Nanobody design against threonylcarbamoyl-AMP synthase

The surface covered by this nanobody is a patch of strands and loops, extending to the C-terminal tail, on threonylcarbamoyl-AMP synthase from Gammaproteobacteria. All structures and binding changes here come from computer prediction, and none is measured.

Target sequence: MSSNLLSASDRARIIALYQSNGVFAYPTEAVWGLGCNPFNRTAVERILALKKRPEDKGLIVVAADLSQLEAHLELTPEIIARITTPQSRSTTWLVPCPESMPSWVRGTHTQLAVRFSNHPLVKLLCESVAGPIISTSANPAGLSEALSEAETRAYFGDGVDCYVRGSLGDDPRPSQIIDSQSGAILRS

Starting nanobody: QVQLQESGGGLVQPGGSLRLSCAASGLTFEIYSMSWYRQAPGKERELVATTIQGVSTPQYADSVKGRFTISRDNAKNTVSLQMNSLKPEDTAVYYCNLKALDDIYLKDYWGQGTQVTVSS

Numbering runs sequentially along each chain rather than by an antibody scheme. At the start, the binder's CDR3 supplies most contacts: L101, I104 and L106 meet nonpolar target side chains, D103 forms a salt bridge with target R53, and Y105 lies among target L94, H109, Q111 and their neighbours. In CDR1, Y32 rests on target A184 and L186. Every edit is to the binder, and each design is compared with the template, the best design so far.

1. Problem: If the template acquires L101F and D102G in CDR3, which way would binding move? Solution: Downward, by prediction, so the template stays. Binder L101 packs against target I177 and L186, while D102 only grazes target K57. The variant has no reliable pose. A bulkier ring may fit poorly, or glycine may loosen the loop, but the two effects cannot be separated.

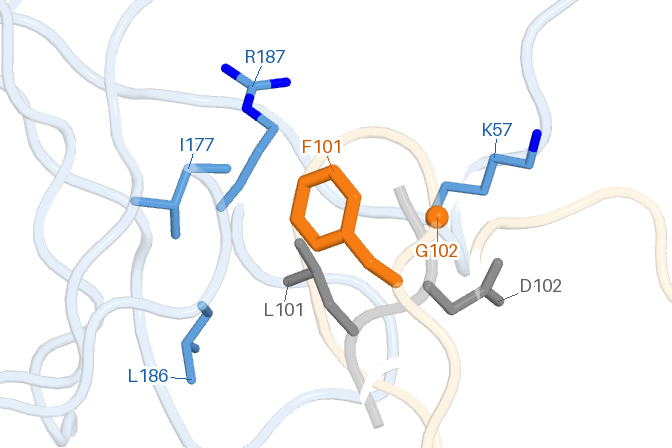
L101F and D102G near target K57, I177 and L186, with old side chains gray, new ones orange and target residues blue. Throughout, dashed lines are the polar contacts of just the one model drawn; the text goes by what most predictions agree on, which may be fewer bonds.

2. Problem: How does the CDR3 variant I104L bind compared with the template? Solution: It is predicted to bind more tightly and becomes the template. Isoleucine touches target L59, I60 and I177; leucine keeps the first two. Binder Y105 gains a hydrogen bond to the backbone of target Q111, although other contacts go, including the bond from binder Y32 to target S182. Moving the side chain's branch outward may let the loop settle better against this nonpolar patch.

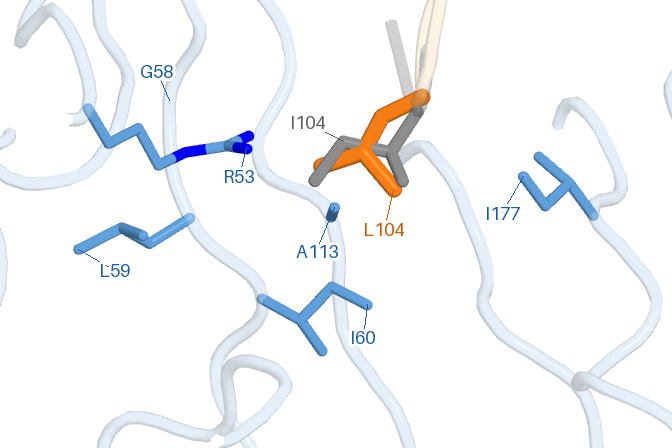
I104L with target L59, I60, A113 and I177.

3. Problem: In a word or two, what is the binding consequence of D102G with L106N? Solution: Steep decline, as modelled, and neither edit is kept. Binder L106 lies against target L186, which offers a polar asparagine little. That mismatch is a plausible cause, but D102G, which removes a charge near target K57, may share the blame. No dependable pose emerges to settle it.

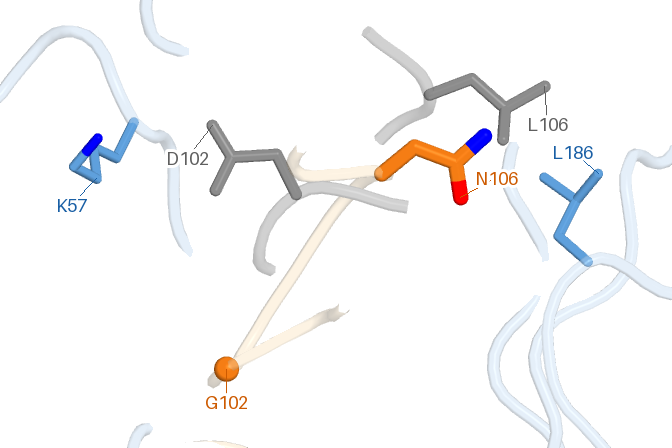
L106N and D102G beside target K57 and L186.

4. Problem: Is there any binding penalty from Y32D in CDR1? Solution: Yes, a penalty is predicted, and the template is unchanged. Binder Y32 leans on target L186, whereas the aspartate variant cannot be placed with confidence. A carboxylate probably pays to shed water beside a leucine that cannot balance its charge.

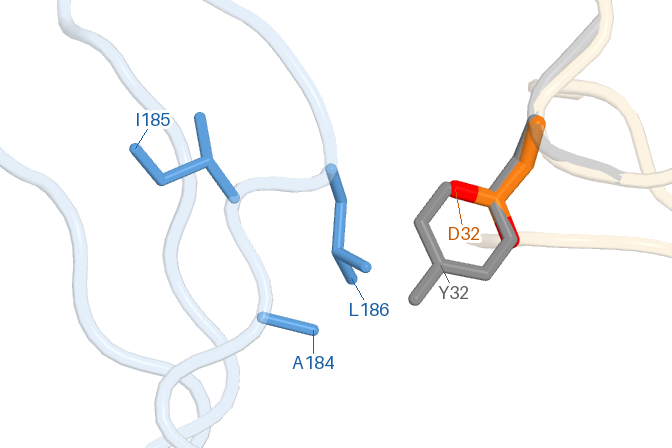
Y32D, laid onto the earlier pose, near target A184, I185 and L186.

5. Problem: Where does a design with Y32H, D102K and Y105R land relative to the template? Solution: Far below it in predicted binding, so it is dropped. The edits replace the tyrosine on target L186, reverse the charge near target K57, and put arginine where binder Y105 meets target L94, H109 and Q111. Added positive charge may be unwelcome near K57, but with three edits and an uncertain pose, no single cause stands out.

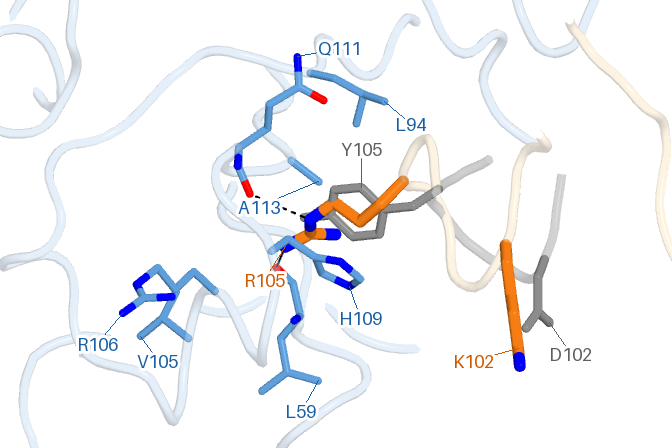
Y105R and D102K with target L94, R106, H109 and Q111.

6. Problem: Suppose the template acquires Y32E; which direction would binding take? Solution: Sharply downward, the model predicts, and binder Y32 stays. Glutamate replaces the ring that touches target L186, and no trustworthy pose results. Both acids now fare poorly, which suggests that this nonpolar spot disfavors negative charge at either side-chain length.

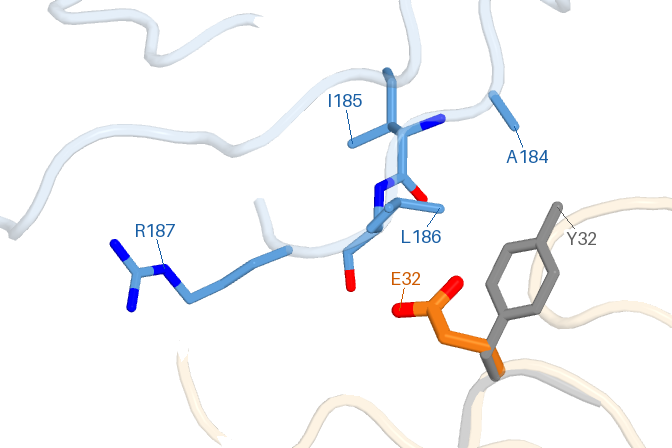
Y32E, laid onto the earlier pose, near target A184, I185, L186 and R187.

7. Problem: How does a variant with D103E, L104I and Y105F bind compared with the template? Solution: More weakly, by prediction, so the template holds. Conservative as they look, these edits lengthen the acid paired with target R53, undo the leucine change beside target L59 and I60, and remove the hydroxyl from the tyrosine that bonds to target Q111. The pose is unresolved. Design 2 suggests that returning to isoleucine accounts for some of the loss.

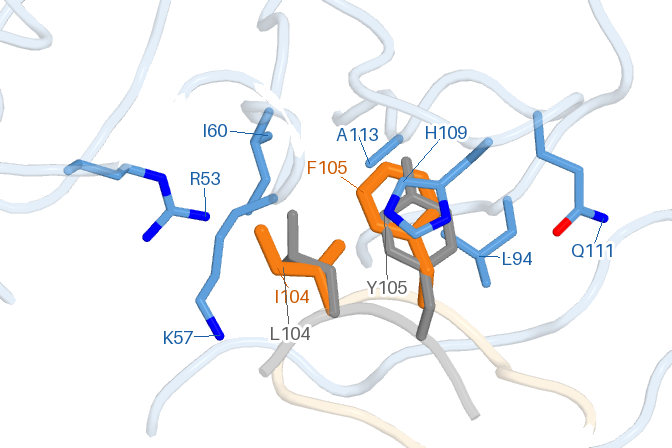
Y105F and L104I among target I60, L94, H109 and Q111.

8. Problem: Briefly, what does Y105S do to binding? Solution: A large decline is predicted, and the edit is discarded. Binder Y105 packs against target L94, H109 and Q111 and bonds to the Q111 backbone; the serine variant finds no convincing pose. Serine keeps a hydroxyl but probably has too little reach and nonpolar surface to serve here.

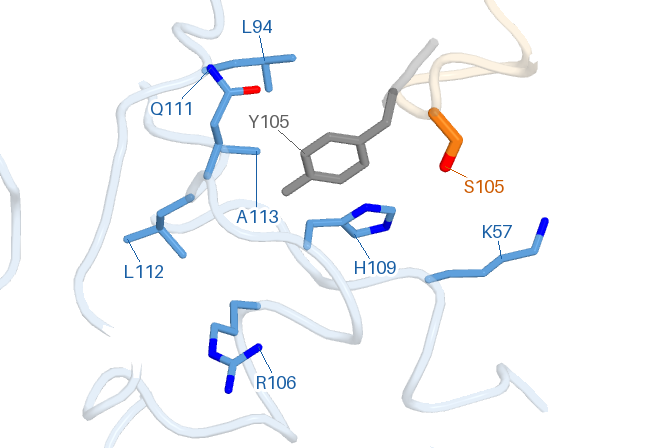
Y105S, laid onto the earlier pose, near target L94, H109, Q111 and A113.

9. Problem: Do D103E, L104G and Y105F carry a binding penalty? Solution: Yes, a heavy one in the prediction, so the template remains. This design differs from design 7 only in having glycine rather than isoleucine at binder position 104, and it falls further. Although neither has a secure pose, the comparison suggests that target L59 and I60 need a nonpolar side chain to cover them.

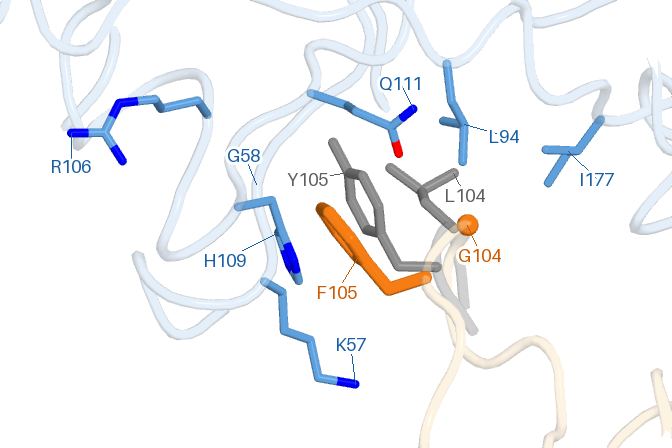
Y105F and L104G, laid onto the earlier pose, near target G58, L94, H109 and I177.

10. Problem: Where does Q53R in CDR2, combined with Y105I, land relative to the template? Solution: Above it in predicted binding, and both edits carry forward. The pose shifts. Binder Q53 has no steady contact, but the new arginine packs on target I185 and hydrogen bonds to S188 and the backbone of I185 and L186, including a backbone-to-backbone bond with I185. Binder E30 also gains bonds to target S188, and I52 reaches target A184. Meanwhile, I105 trades the tyrosine's contacts for target K57, and binder L106 largely leaves target L186. The new hold on the tail may outweigh these losses, though this design isolates neither edit.

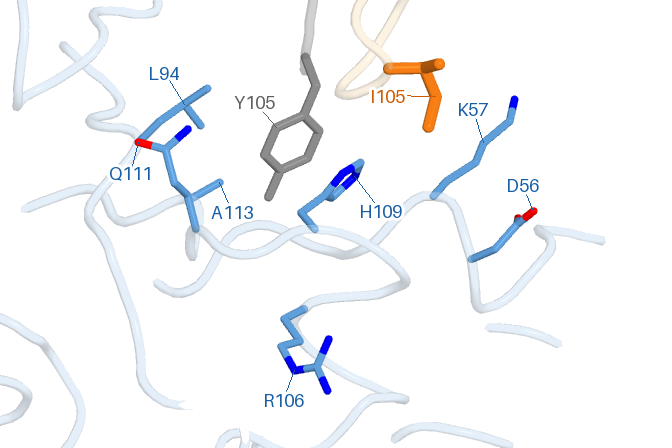
Y105I with target K57, L94, H109 and Q111.

11. Problem: If the template gains L106I, which way would binding move? Solution: Upward, as computed, making this the new template. Both leucine and isoleucine at this CDR3 position only brush target L186, so the contacts do not explain the gain.

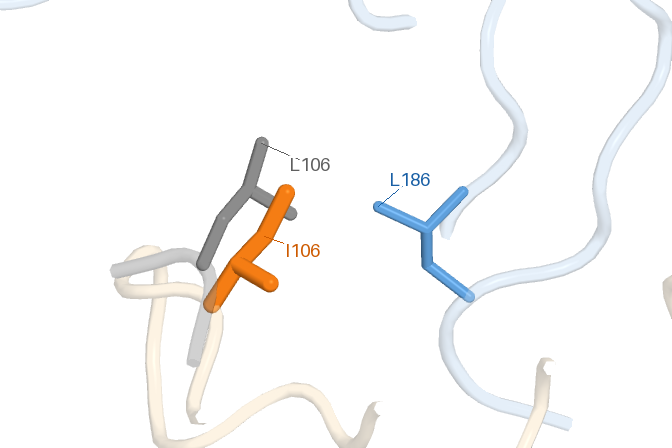
L106I beside target L186.

12. Problem: How does the I105Y variant bind compared with the template? Solution: It is predicted to bind far more weakly, so isoleucine stays. Binder I105 rests against target K57, and restoring tyrosine leaves no well-defined pose. The ring that suited the earlier arrangement may not fit this one, so a residue's value seems to depend on the rest of the binder.

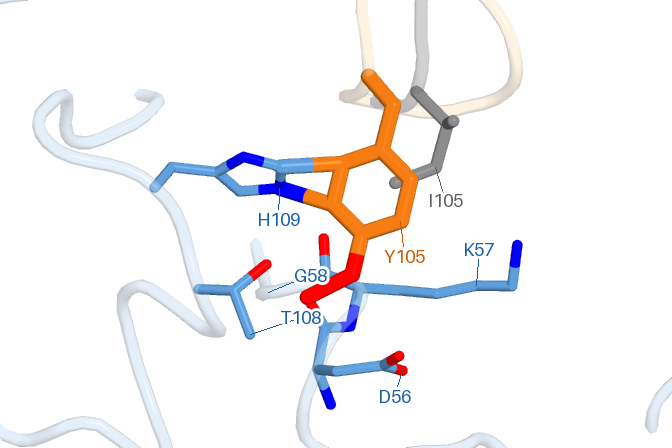
I105Y near target D56, K57, G58 and H109.

13. Problem: In brief, what is the binding consequence of I52H, L104I and I105Y? Solution: A marked decline is predicted, and none is adopted. In the template, binder I52 touches target A184, L104 touches target L59 and A113, and I105 touches target K57. The variant's placement is uncertain. Since I105Y alone already costs heavily, this result says little about the histidine.

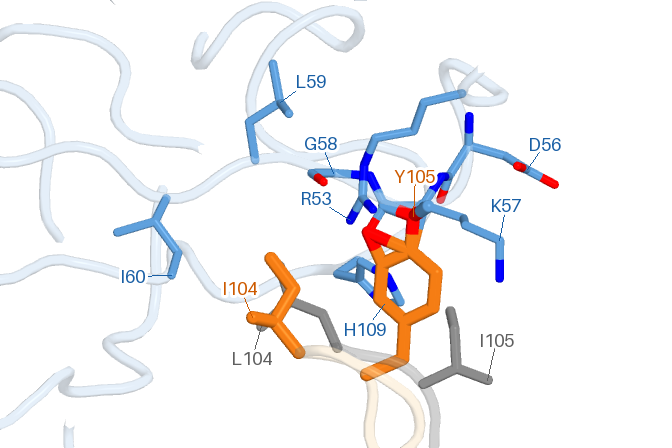
L104I and I105Y near target K57, L59, I60 and H109.

14. Problem: Is there any binding penalty from Y32G, I52H and I105Y together? Solution: None; the prediction is a bonus, and this becomes the template. Binder G32 barely reaches the target tail, giving up the tyrosine's packing on L186. H52 keeps the contact with target A184 and adds S182, while Y105 moves from target K57 to H109. Binder V55 switches from target A184 to G183, L104 regains target I60, and I106 reaches target L94. Removing the ring at 32 may free the binder to accommodate Y105, but no edit earns the credit alone.

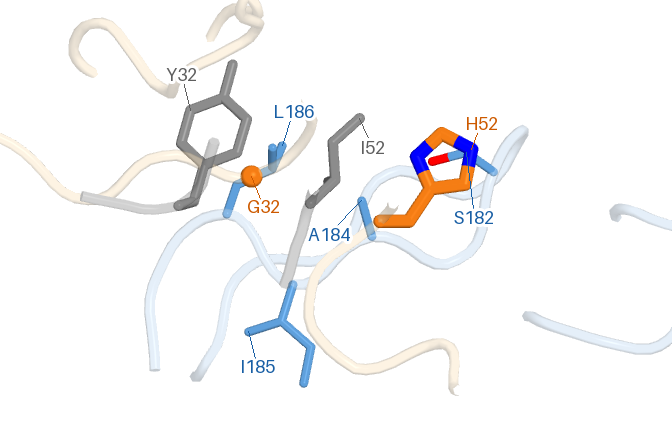
Y32G and I52H with target S182, A184, I185 and L186.

15. Problem: Where does R53T land relative to the template? Solution: Far below it in modelled binding, so the binder keeps arginine. Threonine loses the packing on target I185 and the bonds to the I185 and L186 backbone, making only a backbone hydrogen bond to target S188. The pose shifts: binder H52 moves from target S182 to I185, and E30 loses its bonds to target S188. This single edit supports the idea that arginine anchors the tail.

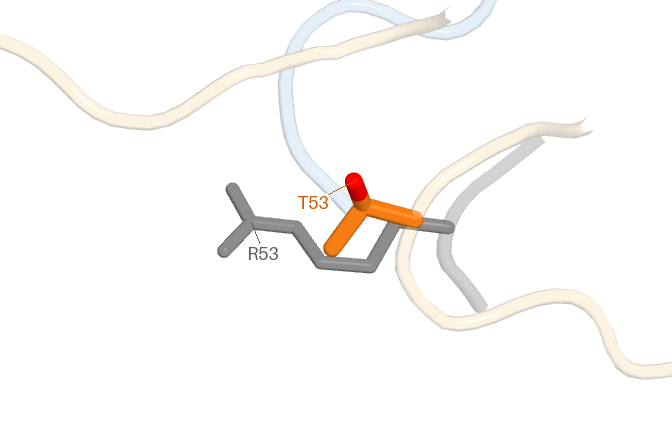
R53T, with the old binder laid onto the new pose and no target residue close enough to draw.

The best design overall is design 14, with a confidently modelled interface and predicted binding far better than the start. It carries Y32G, I52H, Q53R, I104L and L106I, with tyrosine back at 105.

Final nanobody: QVQLQESGGGLVQPGGSLRLSCAASGLTFEIGSMSWYRQAPGKERELVATTHRGVSTPQYADSVKGRFTISRDNAKNTVSLQMNSLKPEDTAVYYCNLKALDDLYIKDYWGQGTQVTVSS

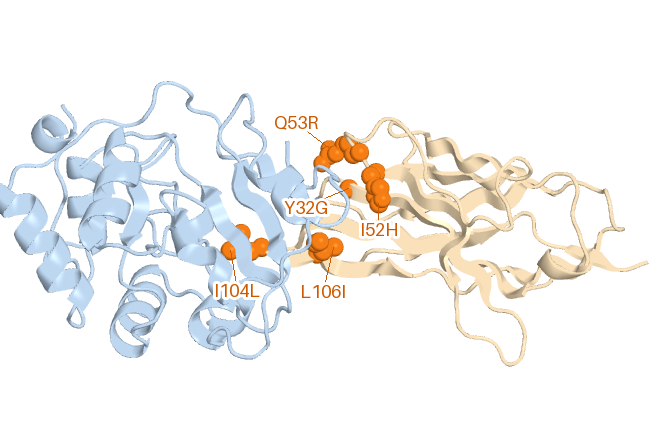
The final complex, with the target pale blue, the binder pale orange and side chains that differ from the start as orange spheres.

The predictions favor a binder that holds both the target's tail and its nonpolar patch. At the tail, they favor arginine at binder position 53 against target I185 and L186, accompanied by E30 bonding to S188 and by H52 and V55 covering S182 to A184. In CDR3, they favor aliphatic side chains: leucine at 104 on target L59, I60 and A113, L101 on I177 and L186, and isoleucine at 106 on L94, D179 and L186. Binder D103 retains its salt bridge with target R53, though it is never edited alone. Position 105 suits a sizeable hydrophobic residue, with tyrosine on target H109 favored in the final pose only in the company of G32, H52 and L104. The predictions argue against acids at 32, threonine at 53, serine at 105 and, on evidence from combined edits, glycine at 104 and asparagine at 106.